# Nanobody design against the methyltransferase RsmD

Target, bacterial 16S rRNA (guanine(966)-N(2))-methyltransferase RsmD: MKILGGRYKGLTIDTSKNILYRPTQTRIRKSIFDILAPFTYSSVLDLYSGSGILGFESASRGAESITFVDNNSASIKMLNRNKTKFDSPEFFVIRKKVFSYLKGLNDNYDLIFADPPYDKLDYSLLINMCIEKLSKNGKLIVEMSNNKFSFKDSIERKYGDTKIVICNQK

Starting nanobody: QVQLQESGGGLVQAGGSLRLSCAVSGITISGRMMYWYRQAPGKQRELVAIIHVLGLTKYADSAKGRFTISRDNTKNTVYLQMDNLKPEDTAVYYCNARSDGERYWGQGTQVTVSS

Predicted starting complex, target first:
Amino acid sequence: MKILGGRYKGLTIDTSKNILYRPTQTRIRKSIFDILAPFTYSSVLDLYSGSGILGFESASRGAESITFVDNNSASIKMLNRNKTKFDSPEFFVIRKKVFSYLKGLNDNYDLIFADPPYDKLDYSLLINMCIEKLSKNGKLIVEMSNNKFSFKDSIERKYGDTKIVICNQK
Amino acid sequence: QVQLQESGGGLVQAGGSLRLSCAVSGITISGRMMYWYRQAPGKQRELVAIIHVLGLTKYADSAKGRFTISRDNTKNTVYLQMDNLKPEDTAVYYCNARSDGERYWGQGTQVTVSS
Repeated sequence: MKILGGRYKGLTIDTSKNILYRPTQTRIRKSIFDILAPFTYSSVLDLYSGSGILGFESASRGAESITFVDNNSASIKMLNRNKTKFDSPEFFVIRKKVFSYLKGLNDNYDLIFADPPYDKLDYSLLINMCIEKLSKNGKLIVEMSNNKFSFKDSIERKYGDTKIVICNQK
Repeated sequence: QVQLQESGGGLVQAGGSLRLSCAVSGITISGRMMYWYRQAPGKQRELVAIIHVLGLTKYADSAKGRFTISRDNTKNTVYLQMDNLKPEDTAVYYCNARSDGERYWGQGTQVTVSS
């Protein structure tokens, strides 16, 4: 997949065979970053990162630090390969369970992405934990199957079998 | 209120060592990214070192192999150990933290490396 905008527009991100994670579709990624425009997010957390396409797109658009969290070893290898294609910003690749990472976190992020690989995940718990870690005016974007899940005060955008849920800092 | 206070700067000969400290109050450093920056006269402030929430570290190319960032969560203090100092390392050194979308800076500590 290619970076859509910013300093690294056209750079190829390796999104190799997606056994556990699907890379965010180009159409959906374009829509996400149109919603985030103008891009003013400095610190980015990419949970269940997979190839890291959303975190790397954020890097191209001016984010100053990107933290990737994924528990899958194949994802960690792919993230480490892809980050070498960037001169900046600083990238942190963390092999850890997402809930464990969030429990130990006292820091805040301007932008949090989550694309969990399971339909059985407690999305309400995930969203509540992430909202607590948003900075002022921060945004959380959660990718999931287009299902009946809803979250109070969220915005949804639907793209066939996929939807995104957008939450702001409360 | 968030306060960061740097100390440990001074005059040192080339090849020498210094240990900078950054005492933090008003926020907890445990589980938080912490940064060291420096600014030489007439130059822009530049990143020197980062310590991530899980203890992972990153360094500017100019600092790799010579500088070590660390922290003591029980003292809420961040350190920068600087070894094999060079005249090019002469600058005011600042620690930095983010909280709630804001960046907080200390007043800085002067490091002067004589040849």

The site combines a hydrophobic patch (target F92, I94 and Y101), a polar loop (target N106 to D110) and the acidic target residues E64 and E90. The binder's CDR2 covers the patch, CDR1 hydrogen-bonds to the loop, and CDR3 forms salt bridges with target E64 and D110. Numbering runs sequentially along each chain and follows no antibody scheme.

All structures and binding effects here are computed, so they are plausible estimates rather than measurements. Each trial modifies the working design, the best one so far, and is compared with it.

## 1. H52T

Binder H52, in CDR2, hydrogen-bonds to target T67 and rests against F92, I94 and Y101. Threonine is predicted to impair binding and is not kept. The variant has no reliable pose; threonine is probably too short to replace the ring's contacts.

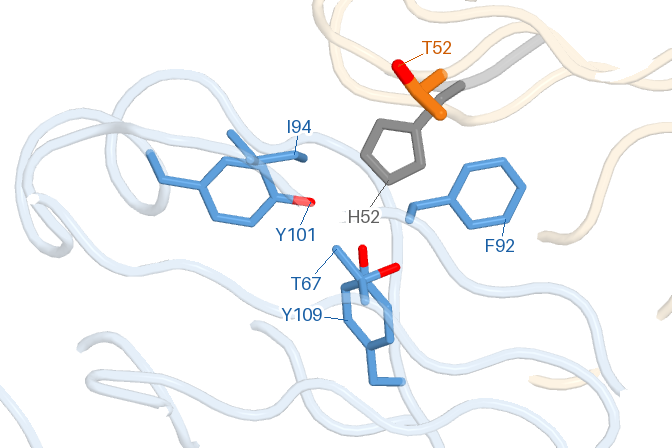
H52T beside target T67, F92, I94 and Y101, with the old side chain gray, the new one orange and target residues blue. Here and below, any dashes link polar atoms that lie close in one sampled model; the discussion ignores those that don't recur across predictions.

## 2. H52I

Isoleucine replaces the same histidine between target T67 and the hydrophobic patch. This variant is predicted to bind worse, so H52 stays. Its placement is uncertain, but the result suggests that hydrophobicity cannot substitute for a flat ring that also hydrogen-bonds.

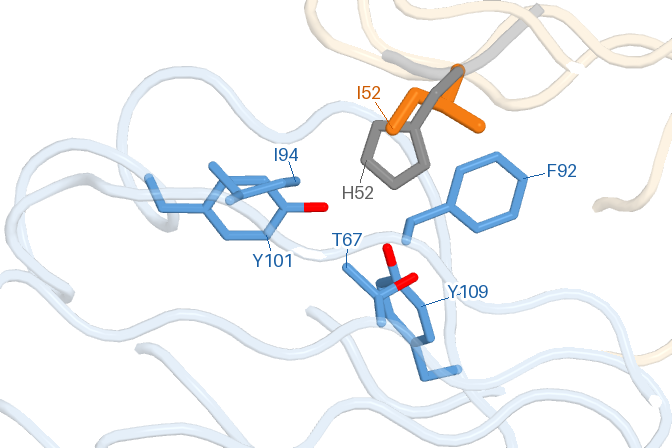
H52I with target T67, F92, I94 and Y101.

## 3. L54V and D100S

In CDR2, L54 touches target I94 and Y101. In CDR3, D100 lies against target K136 and bonds through its backbone to N108. Predicted binding is essentially unchanged, and the working design stands.

V54 keeps leucine's partners, while S100 keeps the backbone bond but loses K136. Binder V53 also leaves target Y101. The changes may each be neutral, or they may cancel.

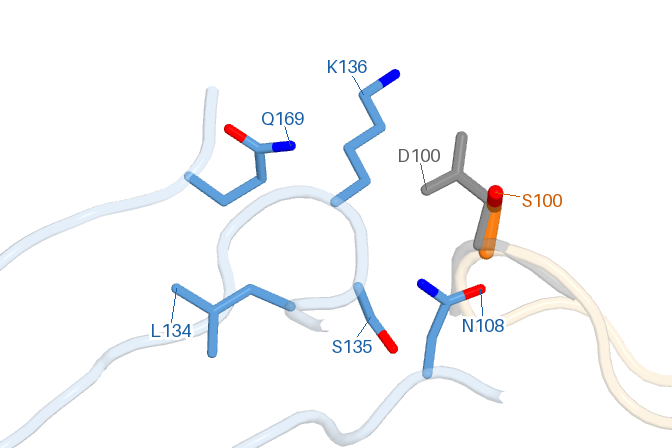
D100S with target N108, K136 and Q169.

## 4. V53S and G101Q

V53 in CDR2 contacts target Y101, while G101 in CDR3 only grazes target D110, S135 and K136. The pair gives a predicted loss and is dropped. No dependable complex emerges. Serine may give up a useful hydrophobic contact, or glutamine may crowd the space that glycine leaves open.

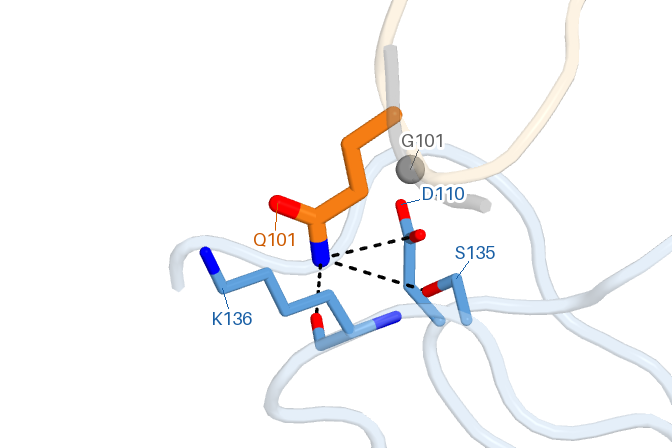
G101Q with target D110, S135 and K136.

## 5. G31I and L56G

G31 in CDR1 pairs its backbone with those of target N106 and D107, and L56 in CDR2 brushes target V93 and I94. Together the changes are predicted to impair binding, and neither is retained. The binding geometry is unresolved. Branched isoleucine could obstruct the backbone pairing, or glycine could loosen CDR2.

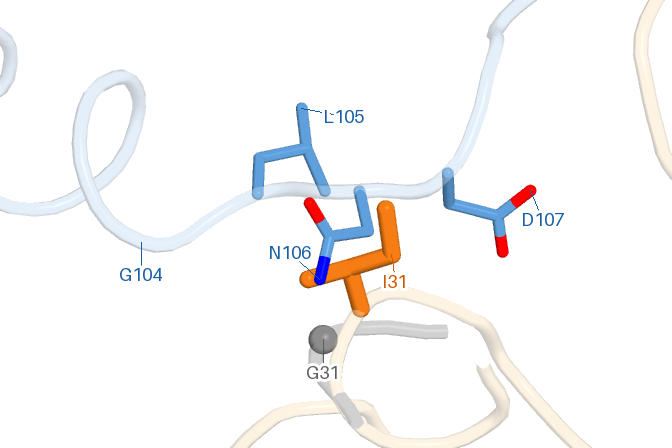
G31I laid onto the earlier design's pose, with target G104, L105, N106 and D107.

## 6. L54V and S99D

Binder L54, against target I94 and Y101, again becomes valine. S99 in CDR3, in marginal contact with target N108, becomes aspartate. The result is a predicted gain, and both changes enter the working design.

The new residues have much the same contacts as the old. Elsewhere, binder T28 meets target N106, and binder K58 hydrogen-bonds to the backbone of target F91. A small adjustment of the overall fit may explain the gain, which this trial cannot assign to either change.

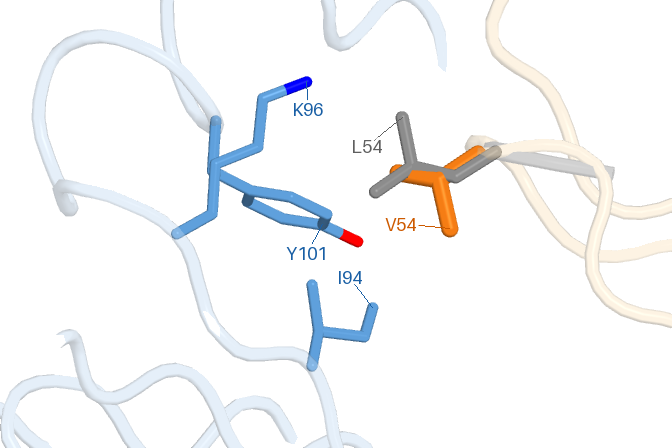
L54V with target I94, K96 and Y101.

## 7. G31A

This change adds a methyl group where the binder's backbone pairs with target N106 and D107. It is predicted to improve binding and is carried forward.

A31 preserves the pairing and nestles against N106. New hydrogen bonds also join binder S30 to target N106 and binder D99 to target N108. Alanine probably fills a small gap and steadies CDR1 without pushing the backbones apart.

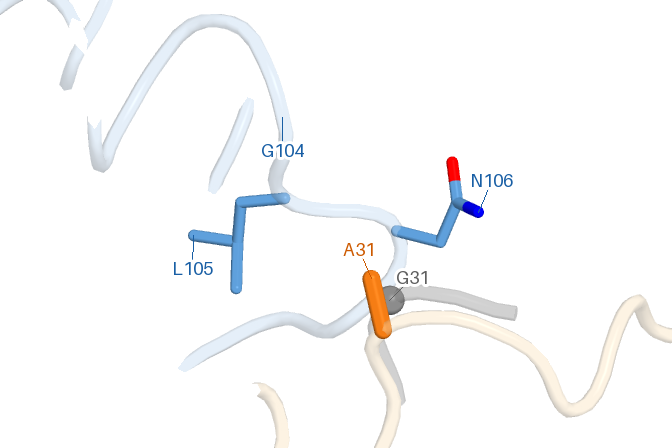
G31A with target G104, L105 and N106.

## 8. M33L and D100S

M33 in CDR1 rests on target F92 and bonds through its backbone to D107. Binder D100, besides its bond to target N108, now both touches K136 and hydrogen-bonds to its backbone. A large predicted loss follows, and the pair is discarded.

The variant cannot be placed reliably. Branched leucine may fit F92 poorly, and serine may fall short of K136. D100S was part of a neutral pair in trial 3, but the different context prevents blaming M33L alone.

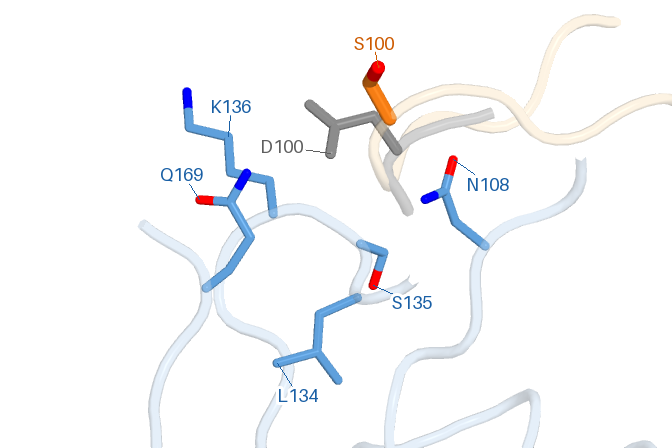
D100S with target N108, S135, K136 and Q169.

## 9. A31P

Binder A31 sits against target N106 and shares backbone hydrogen bonds with N106 and D107. With proline there, the design is predicted to bind far worse, so alanine remains. No convincing pose is found. Proline lacks an amide hydrogen and restricts backbone angles, either of which could disrupt the pairing.

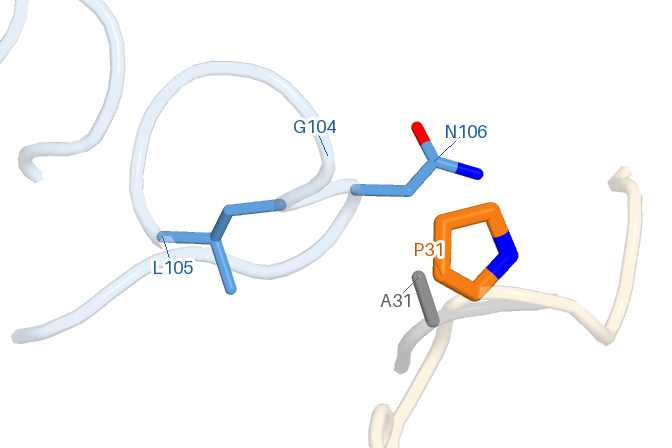
A31P with target G104, L105 and N106.

## 10. D100V

Valine replaces binder D100, which links CDR3 to target N108 and K136. The change is predicted to impair binding severely and is rejected. The resulting arrangement is uncertain, but valine's side chain cannot hydrogen-bond to the K136 backbone and probably suits this polar loop poorly.

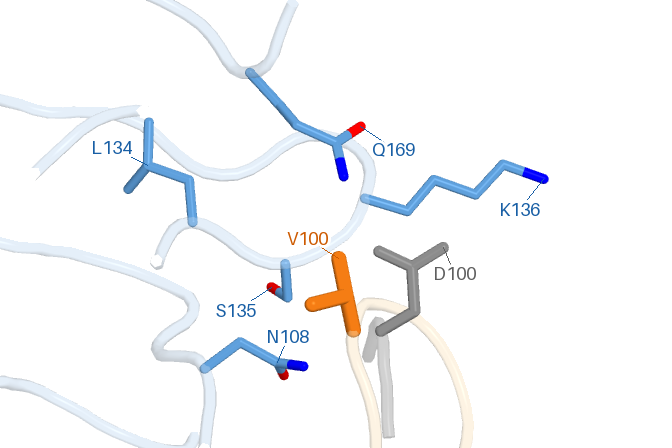
D100V laid onto the earlier design's pose, with target N108, K136 and Q169.

## 11. V53W and K58E

In CDR2, V53 touches target Y101 and L105. Binder K58 lies on target F92, bonds to the F91 backbone and sits near the similarly charged K83. The predicted loss is large, and the working design is unchanged.

With no trustworthy pose, the cause remains open. Tryptophan may be too bulky, and glutamate may be repelled by nearby target E90.

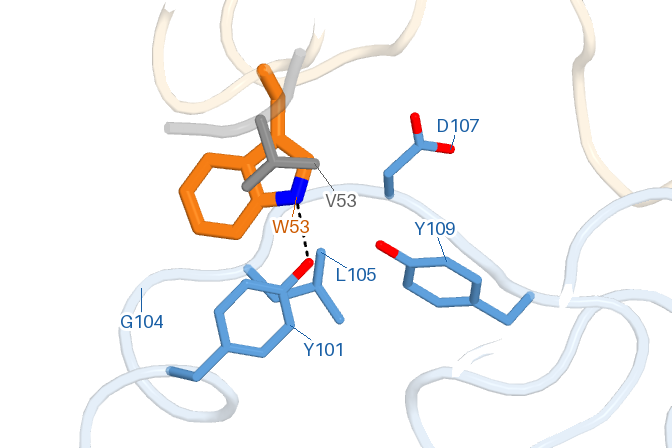
V53W with target Y101, L105 and Y109.

## 12. M33F and V53P

Binder M33 contacts target F92 and D107, and binder V53 contacts target Y101 and L105. This combination is predicted to bind better and becomes the working design.

F33 retains F92 and the backbone bond to D107 while also reaching target Y109. P53 keeps L105 but releases Y101. Hydrogen bonds from binder A31 to target D107 and from binder D99 to target N108 disappear. Broader aromatic packing or a stiffer CDR2 may outweigh those losses, though neither change is tested alone.

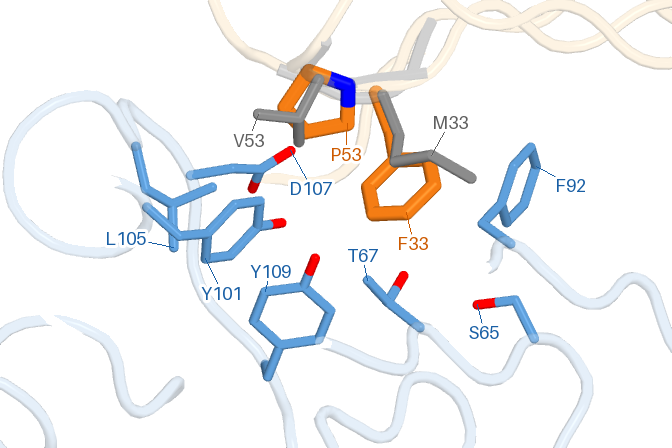
M33F and V53P with target F92, Y101, L105, D107 and Y109.

## 13. V54L

Binder V54, now resting only on target Y101, reverts to leucine. The reversion is predicted to bind much worse, and valine stays.

L54 reaches both I94 and Y101, so the contacts do not explain the loss. Leucine may strain the fit of CDR2 in this context. The result supports a contribution from valine in trial 6, although neighboring residues have since changed.

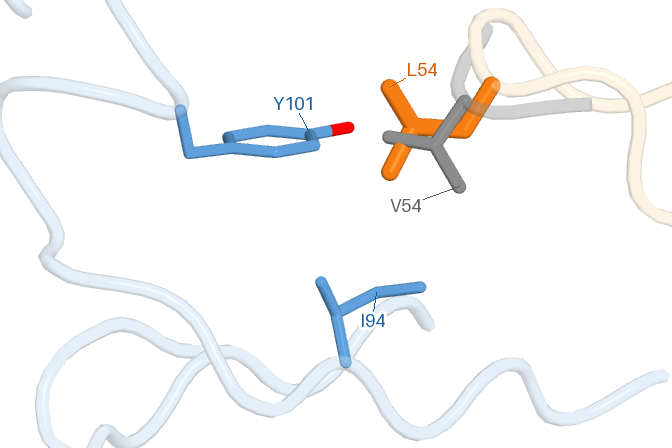
V54L with target I94 and Y101.

## 14. K58E

Binder K58 lies along target E90 and F92, near the positive K83. Reversing its charge brings a large predicted loss, so lysine is retained.

E58 still touches E90 and F92 but puts a negative charge beside E90. The pose shifts, and binder H52 and L56 both lose target I94. Repulsion from E90 likely matters more than relief from K83, and may also have contributed in trial 11.

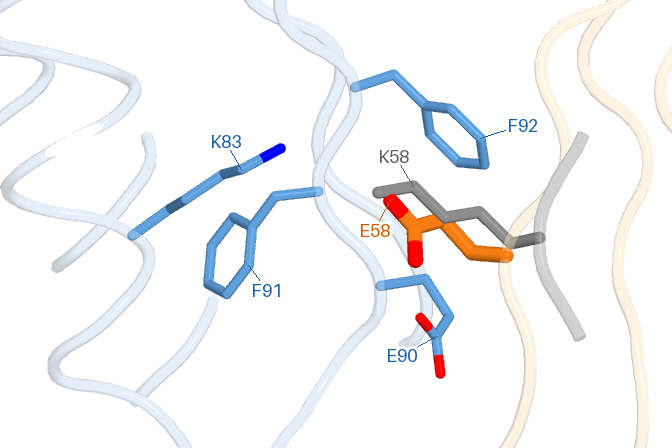
K58E with target K83, E90, F91 and F92.

## 15. R32H and H52N

R32 in CDR1 forms a salt bridge with target D107 and hydrogen-bonds to the N106 backbone. Binder H52 bridges target T67 and the hydrophobic patch. The changes are predicted to impair binding greatly and are not adopted.

No well-defined complex results. Histidine probably lacks the reach and charge for the salt bridge, while asparagine offers hydrogen bonding without a ring. Their separate effects are unknown.

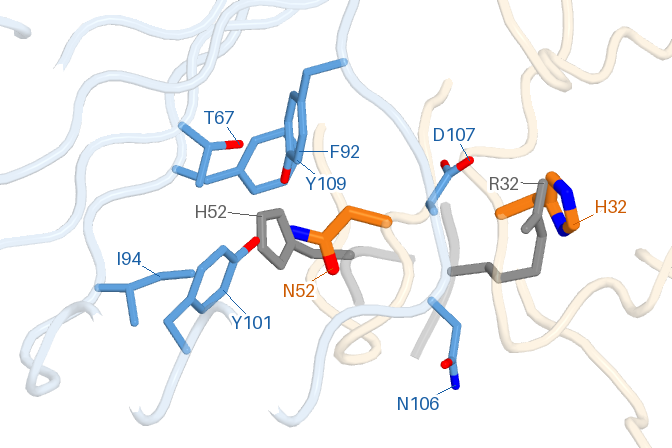
R32H and H52N with target T67, F92, I94, Y101, N106 and D107.

## The final design and what the target favors

The best design comes from trial 12. It carries G31A, M33F, V53P, L54V and S99D, has a confidently modelled interface, and is predicted to bind far better than the starting nanobody.

Final sequence: QVQLQESGGGLVQAGGSLRLSCAVSGITISARFMYWYRQAPGKQRELVAIIHPVGLTKYADSAKGRFTISRDNTKNTVYLQMDNLKPEDTAVYYCNARDDGERYWGQGTQVTVSS

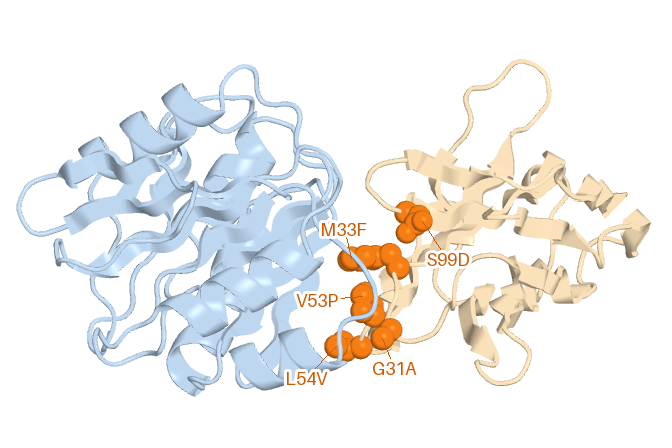
The final complex, with the target pale blue, the binder pale orange and side chains that differ from the start as orange spheres.

Over the hydrophobic patch, the predictions favor histidine at binder position 52, combining ring packing with a hydrogen bond to target T67, and compact valine at 54. As a pair, they favor aromatic F33 against target F92 and Y109 and P53 against target L105. Along the polar loop, they favor alanine at binder position 31, small enough to allow backbone pairing.

Around this core, the predictions favor positive K58 near target E90 and aspartate at 100 beside target K136. Binder R32, R98 and R103 maintain salt bridges with target D107, D110 and E64, respectively, although none is tested alone.

On the same evidence, the binder should avoid threonine or isoleucine at 52, proline at 31, glutamate at 58, valine at 100 and, in the final context, leucine at 54. Bulky residues at 31 and 53 are also suspect, but appear only in paired changes.